Editing a nanobody against ribonuclease P protein component 4

The site on ribonuclease P protein component 4 posed a mixed chemical problem. Lysines and arginines, which favor water or an acidic partner, lay beside aliphatic and aromatic side chains that favor burial, while exposed backbone offered hydrogen bonds with strict geometry. A nanobody had to accommodate these with its framework and its three binding loops, CDR1, CDR2 and CDR3.

The target sequence was: MIHRNQDPKLQQIARERIDILFREAKLNPEYANRYVFLARKIAMKLNVKIPKEYKMRYCHNCYKYFTSKNVSIRTNAKTKAVEYRCKACGHANRYGYAREKV

The starting nanobody was: QVQLVESGGGLVQAGGSLRLSCAASGATDSLLMTTWFRQAPGKEREFVAAVSYVIDGTTYLPSVKGRFTISRDNAKNTVYLQMSSLKPEDTAVYYCGGDTGDDDDYDELVRYWGQGTQVTVSS

Computed backbone of the complex, before any changes:
């Protein structure tokens, strides 16, 4: 018997549901935070990764969905990163550029 | 895989203008961000400007804010850096970089680099 979090069929369904939730979050701002919560719950239950595209759309501390009103994008030259700063909780999702990829 | 090619560099007098292009090819619909960097001889690579496709935002190095504008033409898969009021200290090789989020390192800004285009501003 395969456990639910190891079943490839259930994991693929989970990925499809996560895709739908983030599509709907983009279209329905008033429900977007609820869709992020549900997507994270599904991902944890079925042991699947949330793609980076979707992870960039919400705060990694308070999990609010980013809108033009609640996030700022800034560069931080000291840490060599671009920061997506959540105005609700003050956390910054950080994307570094200090390393040179070869 | 994404390939990035810069163009539009050249020699320009101080106070002049120049538009750089970063043309993307390959799996371009997976791009999440495009960033411009520059590097002068003997100096570290410096962030210049970025556009996020995810949250539709731009950001700039403070010393170029108001002089440089980053913009995107989705139909051509091309990002531009419009540079105006150019100064001799803007002289550098300008690179574009892109991120598609298809690697394991979620915290990296750039996965794919262009070859660079030289910008020289004479006094």
């Amino acid at each position: 018997m395969i456990h639910r979090n190891q079943d490839p069929k259930l994991q693929q369904i989970a990925r499809e549901r996560i895709d739908i939730l983030f599509r709907e979050a983009k279209l329905n701002p008033e429900y977007a935070n609820r869709y992020v919560f549900l997507a994270r719950k599904i991902a944890m239950k079925l042991n699947v990764k949330i793609p980076k595209e979707y992870k960039m759309r919400y705060c990694h501390n308070c999990y609010k969905y980013f809108t033009s009103k609640n996030v700022s994008i800034r560069t931080n030259a000291k840490t060599k990163a671009v920061e997506y700063r959540c105005k609700a909780c003050g956390h910054a999702n950080r994307y570094g550029y200090a390393r040179e990829k070869v | 895989q994404v390939q990035l090619v810069e163009s539009g560099g050249g020699l320009v007098q101080a106070g002049g203008s120049l538009r750089l292009s970063c043309a993307a090819s390959g799996a371009t619909d997976s791009l999440l961000m495009t960033t411009w960097f520059r590097q002068a001889p003997g100096k570290e690579r410096e962030f210049v400007a970025a556009v996020s496709y995810v949250i539709d935002g731009t950001t700039y190095l403070p010393s170029v804010k108001g002089r440089f504008t980053i913009s995107r033409d989705n139909a051509k898969n091309t990002v531009y850096l419009q540079m105006s009021s150019l100064k001799p200290e803007d002289t550098a090789v300008y690179y574009c970089g892109g991120d598609t989020g298809d690697d394991d390192d979620y915290d990296e800004l750039v996965r794919y680099w262009g070859q660079g285009t030289q910008v020289t501003v004479s006094s």

All structures and changes in binding were computed, not measured. Residues are numbered sequentially along each chain, without an antibody numbering scheme. Each step was made from and compared with the parent, the best design up to that point.

Step 1 made the edit S52L in CDR2, and predicted binding was greatly reduced. The serine had formed a hydrogen bond with target Y84. Leucine has no hydroxyl and needs more room, either of which could have mattered, but the variant could not be placed reliably on the target.

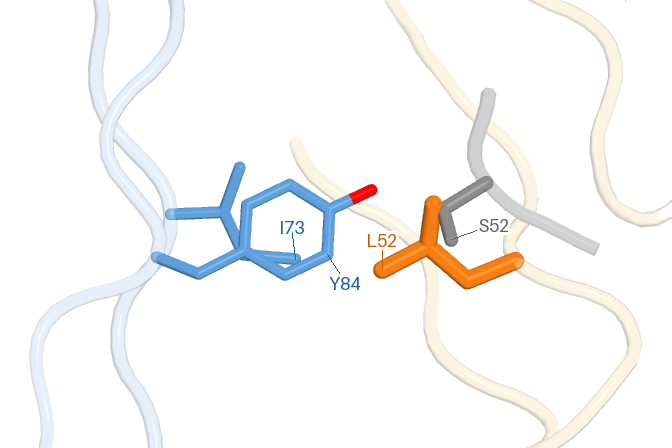
S52L is shown near target I73 and Y84, with the old side chain gray, the new one orange and target residues blue. Each close-up shows one of several predicted models, with close polar atoms joined by dashes; the discussion ignores those that don't recur across predictions.

Step 2 combined T59Y in CDR2 with G101Y and L109E in CDR3. Computed binding fell sharply, leaving no dependable model of the complex. Binder T59 had bonded to the backbone of target I73, binder G101 had only grazed target K52, and binder L109 had rested against target V82, Y95 and Y97. Putting a charge into that hydrophobic patch was plausibly costly, although the two bulky tyrosines may also have contributed.

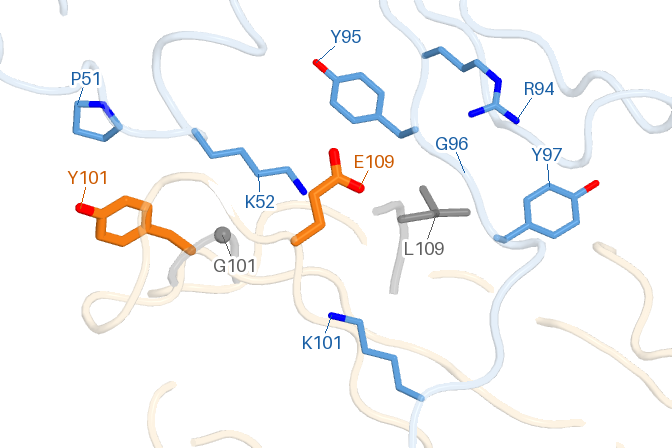
L109E and G101Y are laid onto the parent's pose near target K52, Y95, G96 and Y97.

Step 3 tried L32I in CDR1, which was predicted to weaken binding greatly. The leucine had lain against target K52, E53 and M56. Isoleucine is the same size but branches closer to the backbone, so shape may have mattered here; the variant's placement was too uncertain to check.

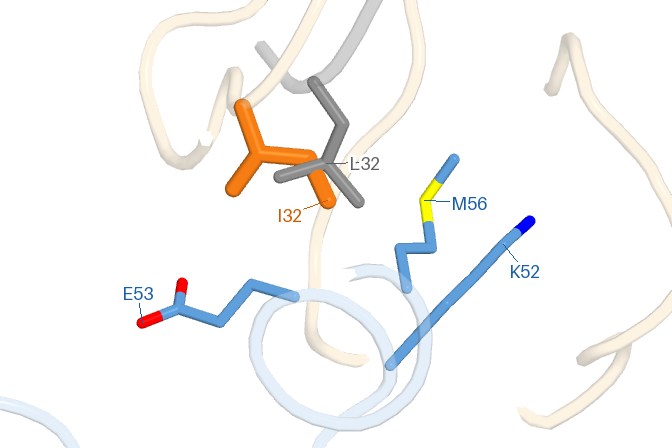
L32I is shown beside target K52, E53 and M56.

Step 4 changed CDR2 with S52Y, V54I and I55L, and the modelled interface deteriorated severely. In the parent, binder S52 had bonded to target Y84, binder V54 had touched target M56 and R57, and binder I55 had nestled among target F66, V71, I73 and Y84. Added bulk and altered branching may have spoiled this fit, but no trustworthy pose emerged and no edit could be singled out.

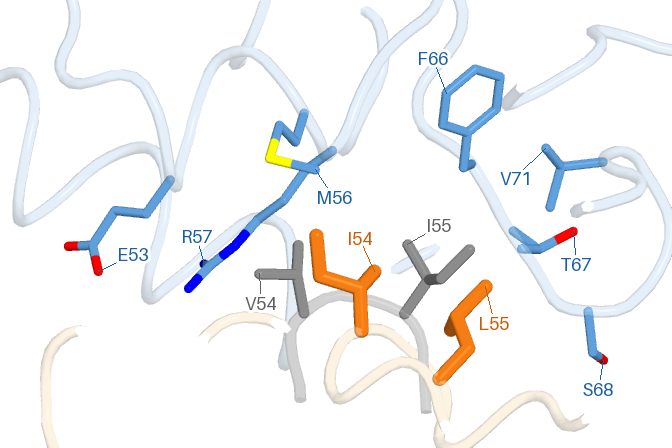
I55L and V54I are shown with target M56, R57, F66 and V71.

Step 5 introduced L32P, S52M and V54I. Predicted binding was reduced, and the nanobody shifted on the target. Binder P32 kept only target E53 as a partner, binder M52 exchanged the hydrogen bond for packing against target M56 and Y84, and binder I54 moved over to target F66. The new nonpolar contacts apparently did not make up for the original arrangement.

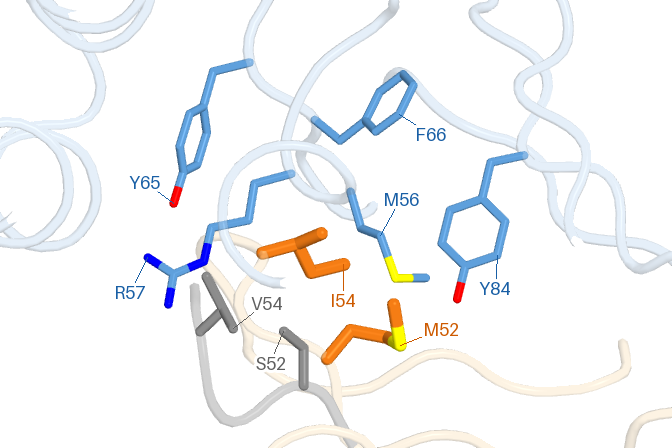
V54I and S52M are shown near target M56, F66 and Y84, with the parent laid onto the new pose.

Step 6 made Y106F, D107V and L109I in CDR3, and computed binding went far down. Binder Y106 had hydrogen-bonded to the backbone of target I50, while binder D107 and L109 had both paired their backbones with that of target G96. Valine and isoleucine, which branch near the main chain, might have disturbed this pairing, and phenylalanine removed a hydroxyl. Without a reliable pose, these remained guesses.

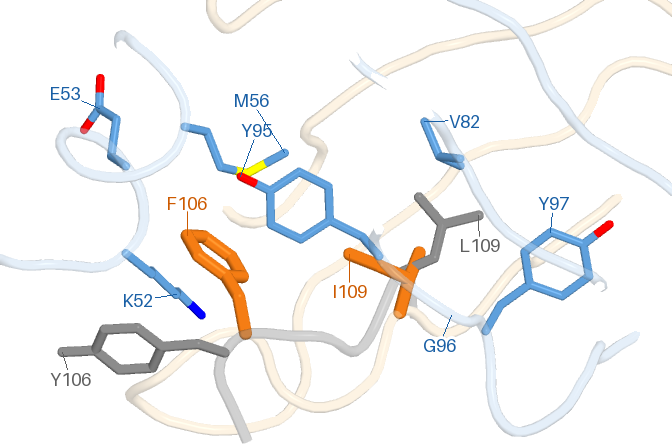
L109I and Y106F are shown with target K52, V82, Y95, G96 and Y97.

Step 7 tested D105E in CDR3, and the modelled interface deteriorated. The aspartate had formed a salt bridge with target R99. Glutamate kept the charge but lost the bridge, making a backbone hydrogen bond to target K52 instead. Contacts appeared at target K101 while others were lost at target V82 and Y84, suggesting that the longer side chain changed how the loop settled.

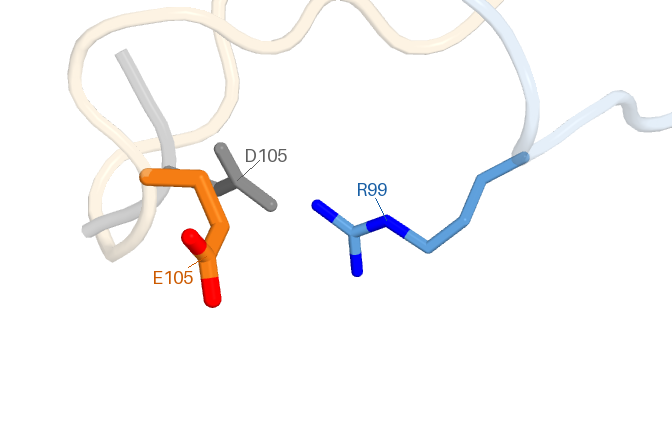
D105E is shown beside target R99.

Step 8 tested D105Q, which was predicted to weaken binding. The neutral glutamine gave up the salt bridge to target R99 and scarcely reached target K52, and binder R45 lost its bond to the backbone of target Y97. Together with step 7, this suggested that both the length and the charge of aspartate suited this parent.

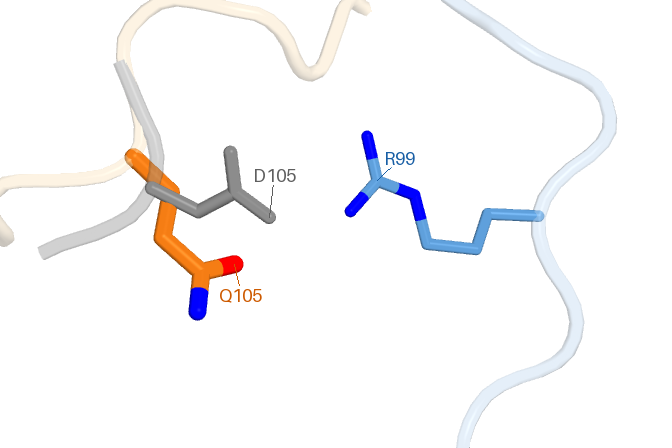
D105Q is shown beside target R99.

Step 9 brought together T59Y, Y106E and R111E. Predicted binding was greatly reduced, and the complex could not be modelled with confidence. Binder T59 had held target I73 by packing and a hydrogen bond, binder Y106 had lain along target K52 and K55, and binder R111 had only brushed target K101. T59Y was shared with step 2, which made it a suspect without isolating it.

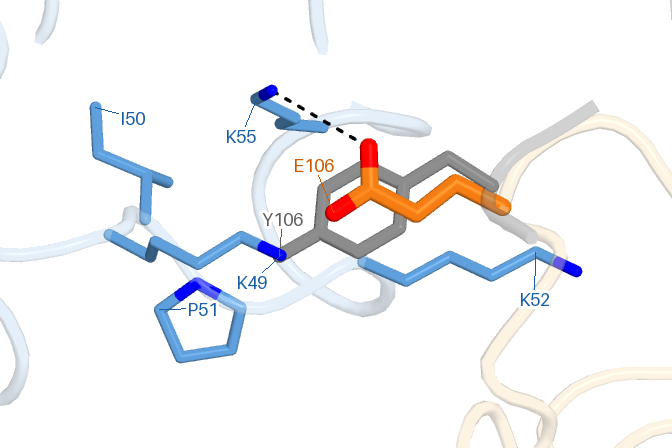
Y106E is shown with target I50, K52 and K55.

Step 10 applied L32I, D107G and L109M, and computed binding dropped steeply. No credible pose was found. L32I had been very costly alone and may have been sufficient, so little could be learned about the other edits, both at positions that had paired with the backbone of target G96.

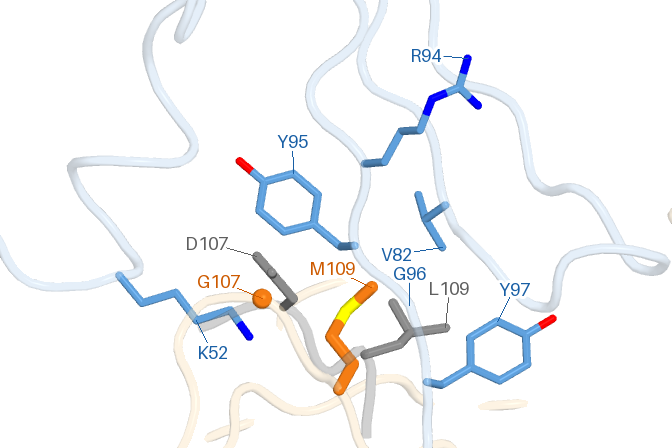
L109M and D107G are shown near target V82, Y95, G96 and Y97.

Step 11 combined I55V and G57K in CDR2 with Y106E in CDR3. Predicted binding was improved, and this design became the parent. Binder V55 still met target F66, V71 and Y84 but no longer reached I73. Where glycine had hardly made contact, binder K57 lay across target V71 and I73 and bonded to the backbones of target S68 and V71, despite the nearby positive charge of target K87. Lysine suits such a surface because it has a nonpolar stem and a hydrogen-bonding tip.

Binder E106 gave up the tyrosine's packing and its bond to target I50, but kept the backbone bond to target K52 and gained a salt bridge with target K55. The edits could not be credited separately, though Y106E, also present in step 9, was evidently acceptable in different company.

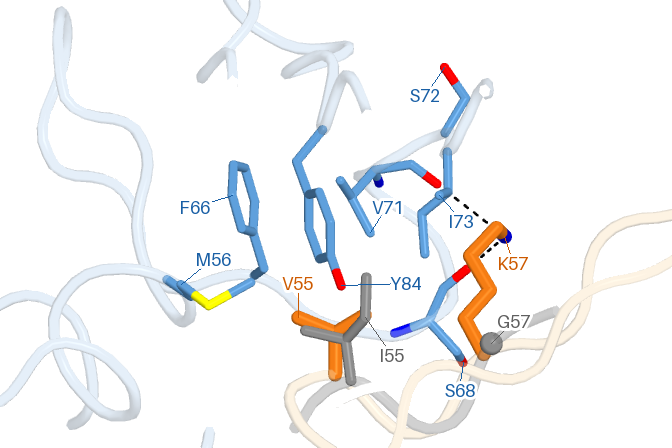
I55V and G57K are shown with target F66, S68, V71, I73 and Y84.

Step 12 repeated L32P, S52M and V54I on the new parent, and the modelled interface deteriorated greatly. The pose shifted, with binder P32 against target E53 and M56, and binder I54 against target R57 and Y65. Binder M52 lost the serine's hydrogen bond and spread over target F66, V71, I73 and Y84, while binder V55 lost target V71 and Y84. The methionine seemed to compete with the valine for the same patch.

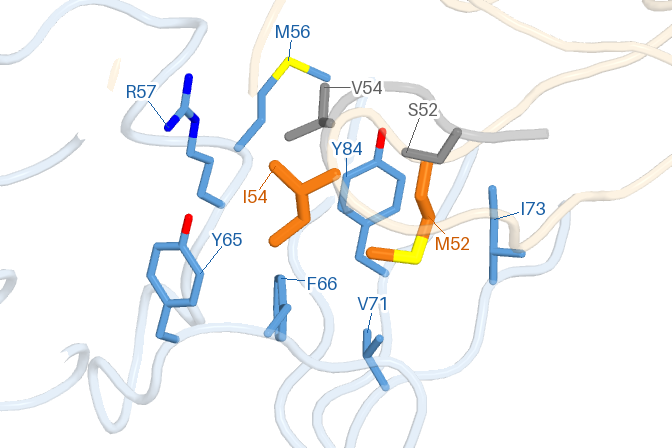
S52M and V54I are shown with target R57, Y65, F66, I73 and Y84.

Step 13 made E108G in CDR3. Computed binding went up, and the edit was carried forward. Glycine retained the backbone hydrogen bond to target K52 but gave up the glutamate's contacts with target G96 and A98. The contacts did not explain the gain; greater backbone freedom or a smaller cost of shedding water might have.

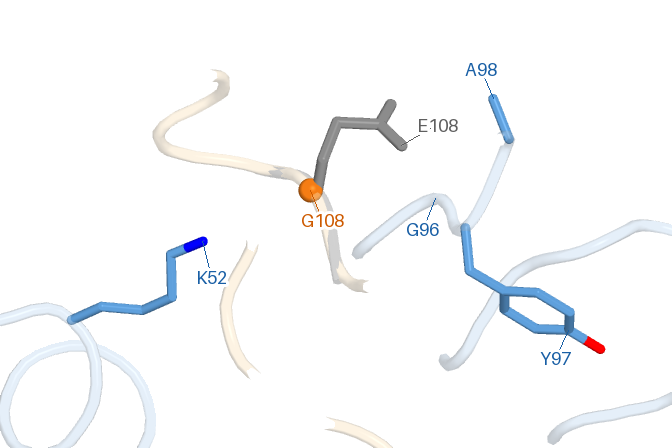
E108G is shown near target K52, G96 and A98.

Step 14 tried L32I, V55I and L109W, which together were predicted to weaken binding greatly. Binder I32 touched target M56, and binder I55 traded target F66 for V71 and I73. The tryptophan kept the leucine's partners and added target M56 and a backbone bond to target A98, while binder D56 lost a salt bridge to target K26. Extra contacts were thus no guarantee, but with L32I present the tryptophan could not be judged alone.

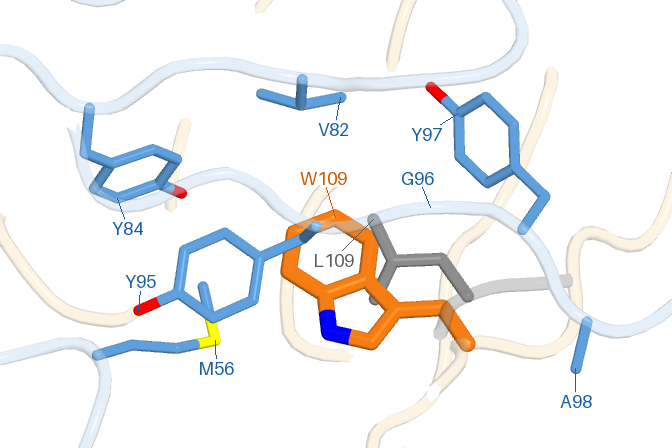
L109W is shown among target M56, V82, Y95, Y97 and A98.

Step 15 returned to S52L, and computed binding fell sharply. This time the leucine could be placed, against target I73 and Y84. The hydrogen bond to target Y84 was gone, and binder V55 lost contact with that ring. As in step 12, a larger side chain appeared both to remove a polar contact and to displace a neighbor.

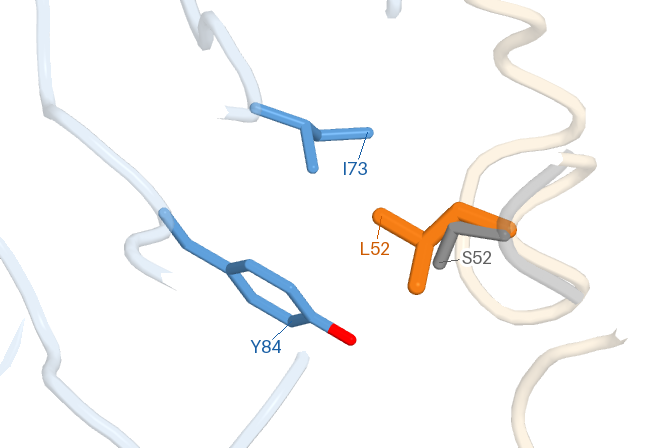
S52L is shown beside target I73 and Y84.

Step 16 introduced V54Y in CDR2, and predicted binding was greatly reduced. The valine had sat against target M56 and R57, whereas tyrosine left M56 and reached target E53 and R57. Binder V55 also lost target F66, and binder F47 lost target T75. The ring was probably too large to sit where valine had without moving its surroundings.

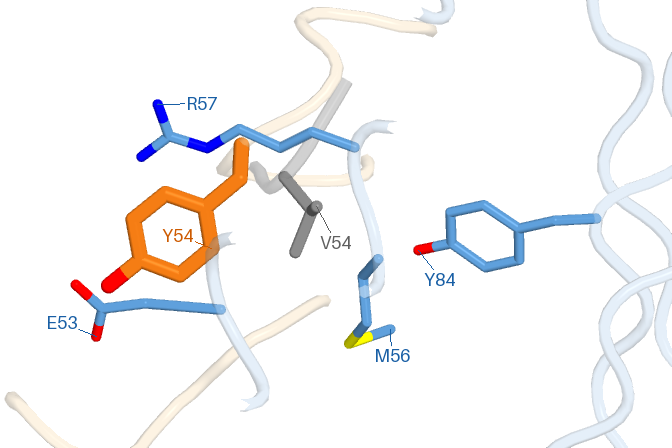
V54Y is shown with target E53, M56, R57 and Y84.

Step 17 combined T34V in CDR1 with D103S and R111D in CDR3. The modelled interface improved, and all three edits were kept. Binder positions 34 and 103 had no stable target contact before or after. Binder R111 had engaged target Y97 and the backbones of target R99 and K101, whereas aspartate only skimmed target V102. The pose shifted, bringing binder L32 onto target K52, binder F37 onto target Y97, and binder E44 into a salt bridge with target K80. Binder K57 lost its bond to target V71 but moved clear of the like charge of target K87. The benefit may have come from this reseating, which could not be assigned to one edit.

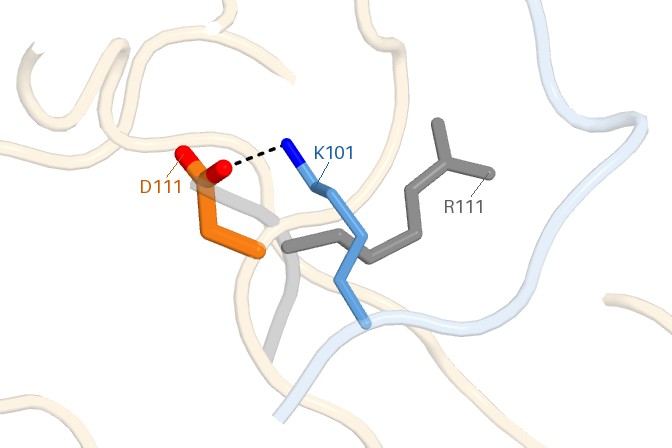
R111D is shown near target K101, with the parent laid onto the new pose.

The design from step 17 was the best overall, carrying T34V, I55V, G57K, D103S, Y106E, E108G and R111D. Its predicted binding was greatly improved over the start, and its interface was modelled with confidence.

Its sequence was: QVQLVESGGGLVQAGGSLRLSCAASGATDSLLMVTWFRQAPGKEREFVAAVSYVVDKTTYLPSVKGRFTISRDNAKNTVYLQMSSLKPEDTAVYYCGGDTGDSDDEDGLVDYWGQGTQVTVSS

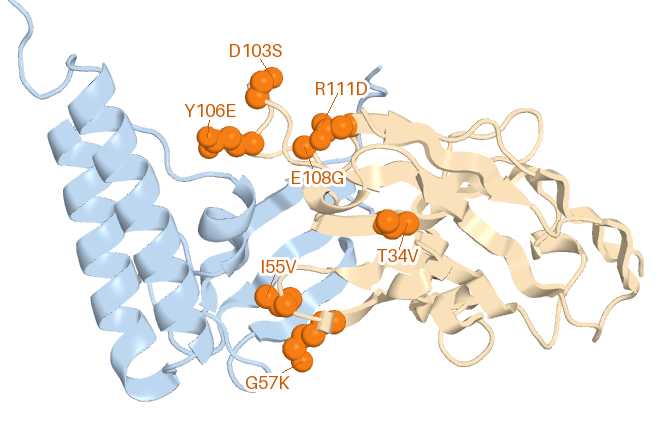
The whole final complex is shown with the target pale blue, the binder pale orange and the side chains that differ from the start as orange spheres.

The predictions favored a compact CDR2 against the target's hydrophobic patch. On the binder, that meant a small hydroxyl at S52 for target Y84, valines at 54 and 55, a lysine at 57 reaching across target V71 and I73, and T59 bonded to the backbone of target I73. In CDR1, leucine was preferred to isoleucine at binder position 32. Binder M33, F37 and F47 supplied further packing, although they were never edited.

In CDR3, the predictions favored binder L109 against target V82, Y95 and Y97, backbone pairing from binder 107 and 109 to target G96, and glycine at binder 108. Acidic side chains met the target's lysines, with binder E44, D99 and E106 paired to target K80, K52 and K55, respectively. The clearest things to avoid were larger side chains at binder 52, an aromatic ring at 54, isoleucine at 32, and glutamate or glutamine at 105. Tyrosine at binder 59 and replacements of binder L109 were disfavored only in combinations, so the case against them was weaker.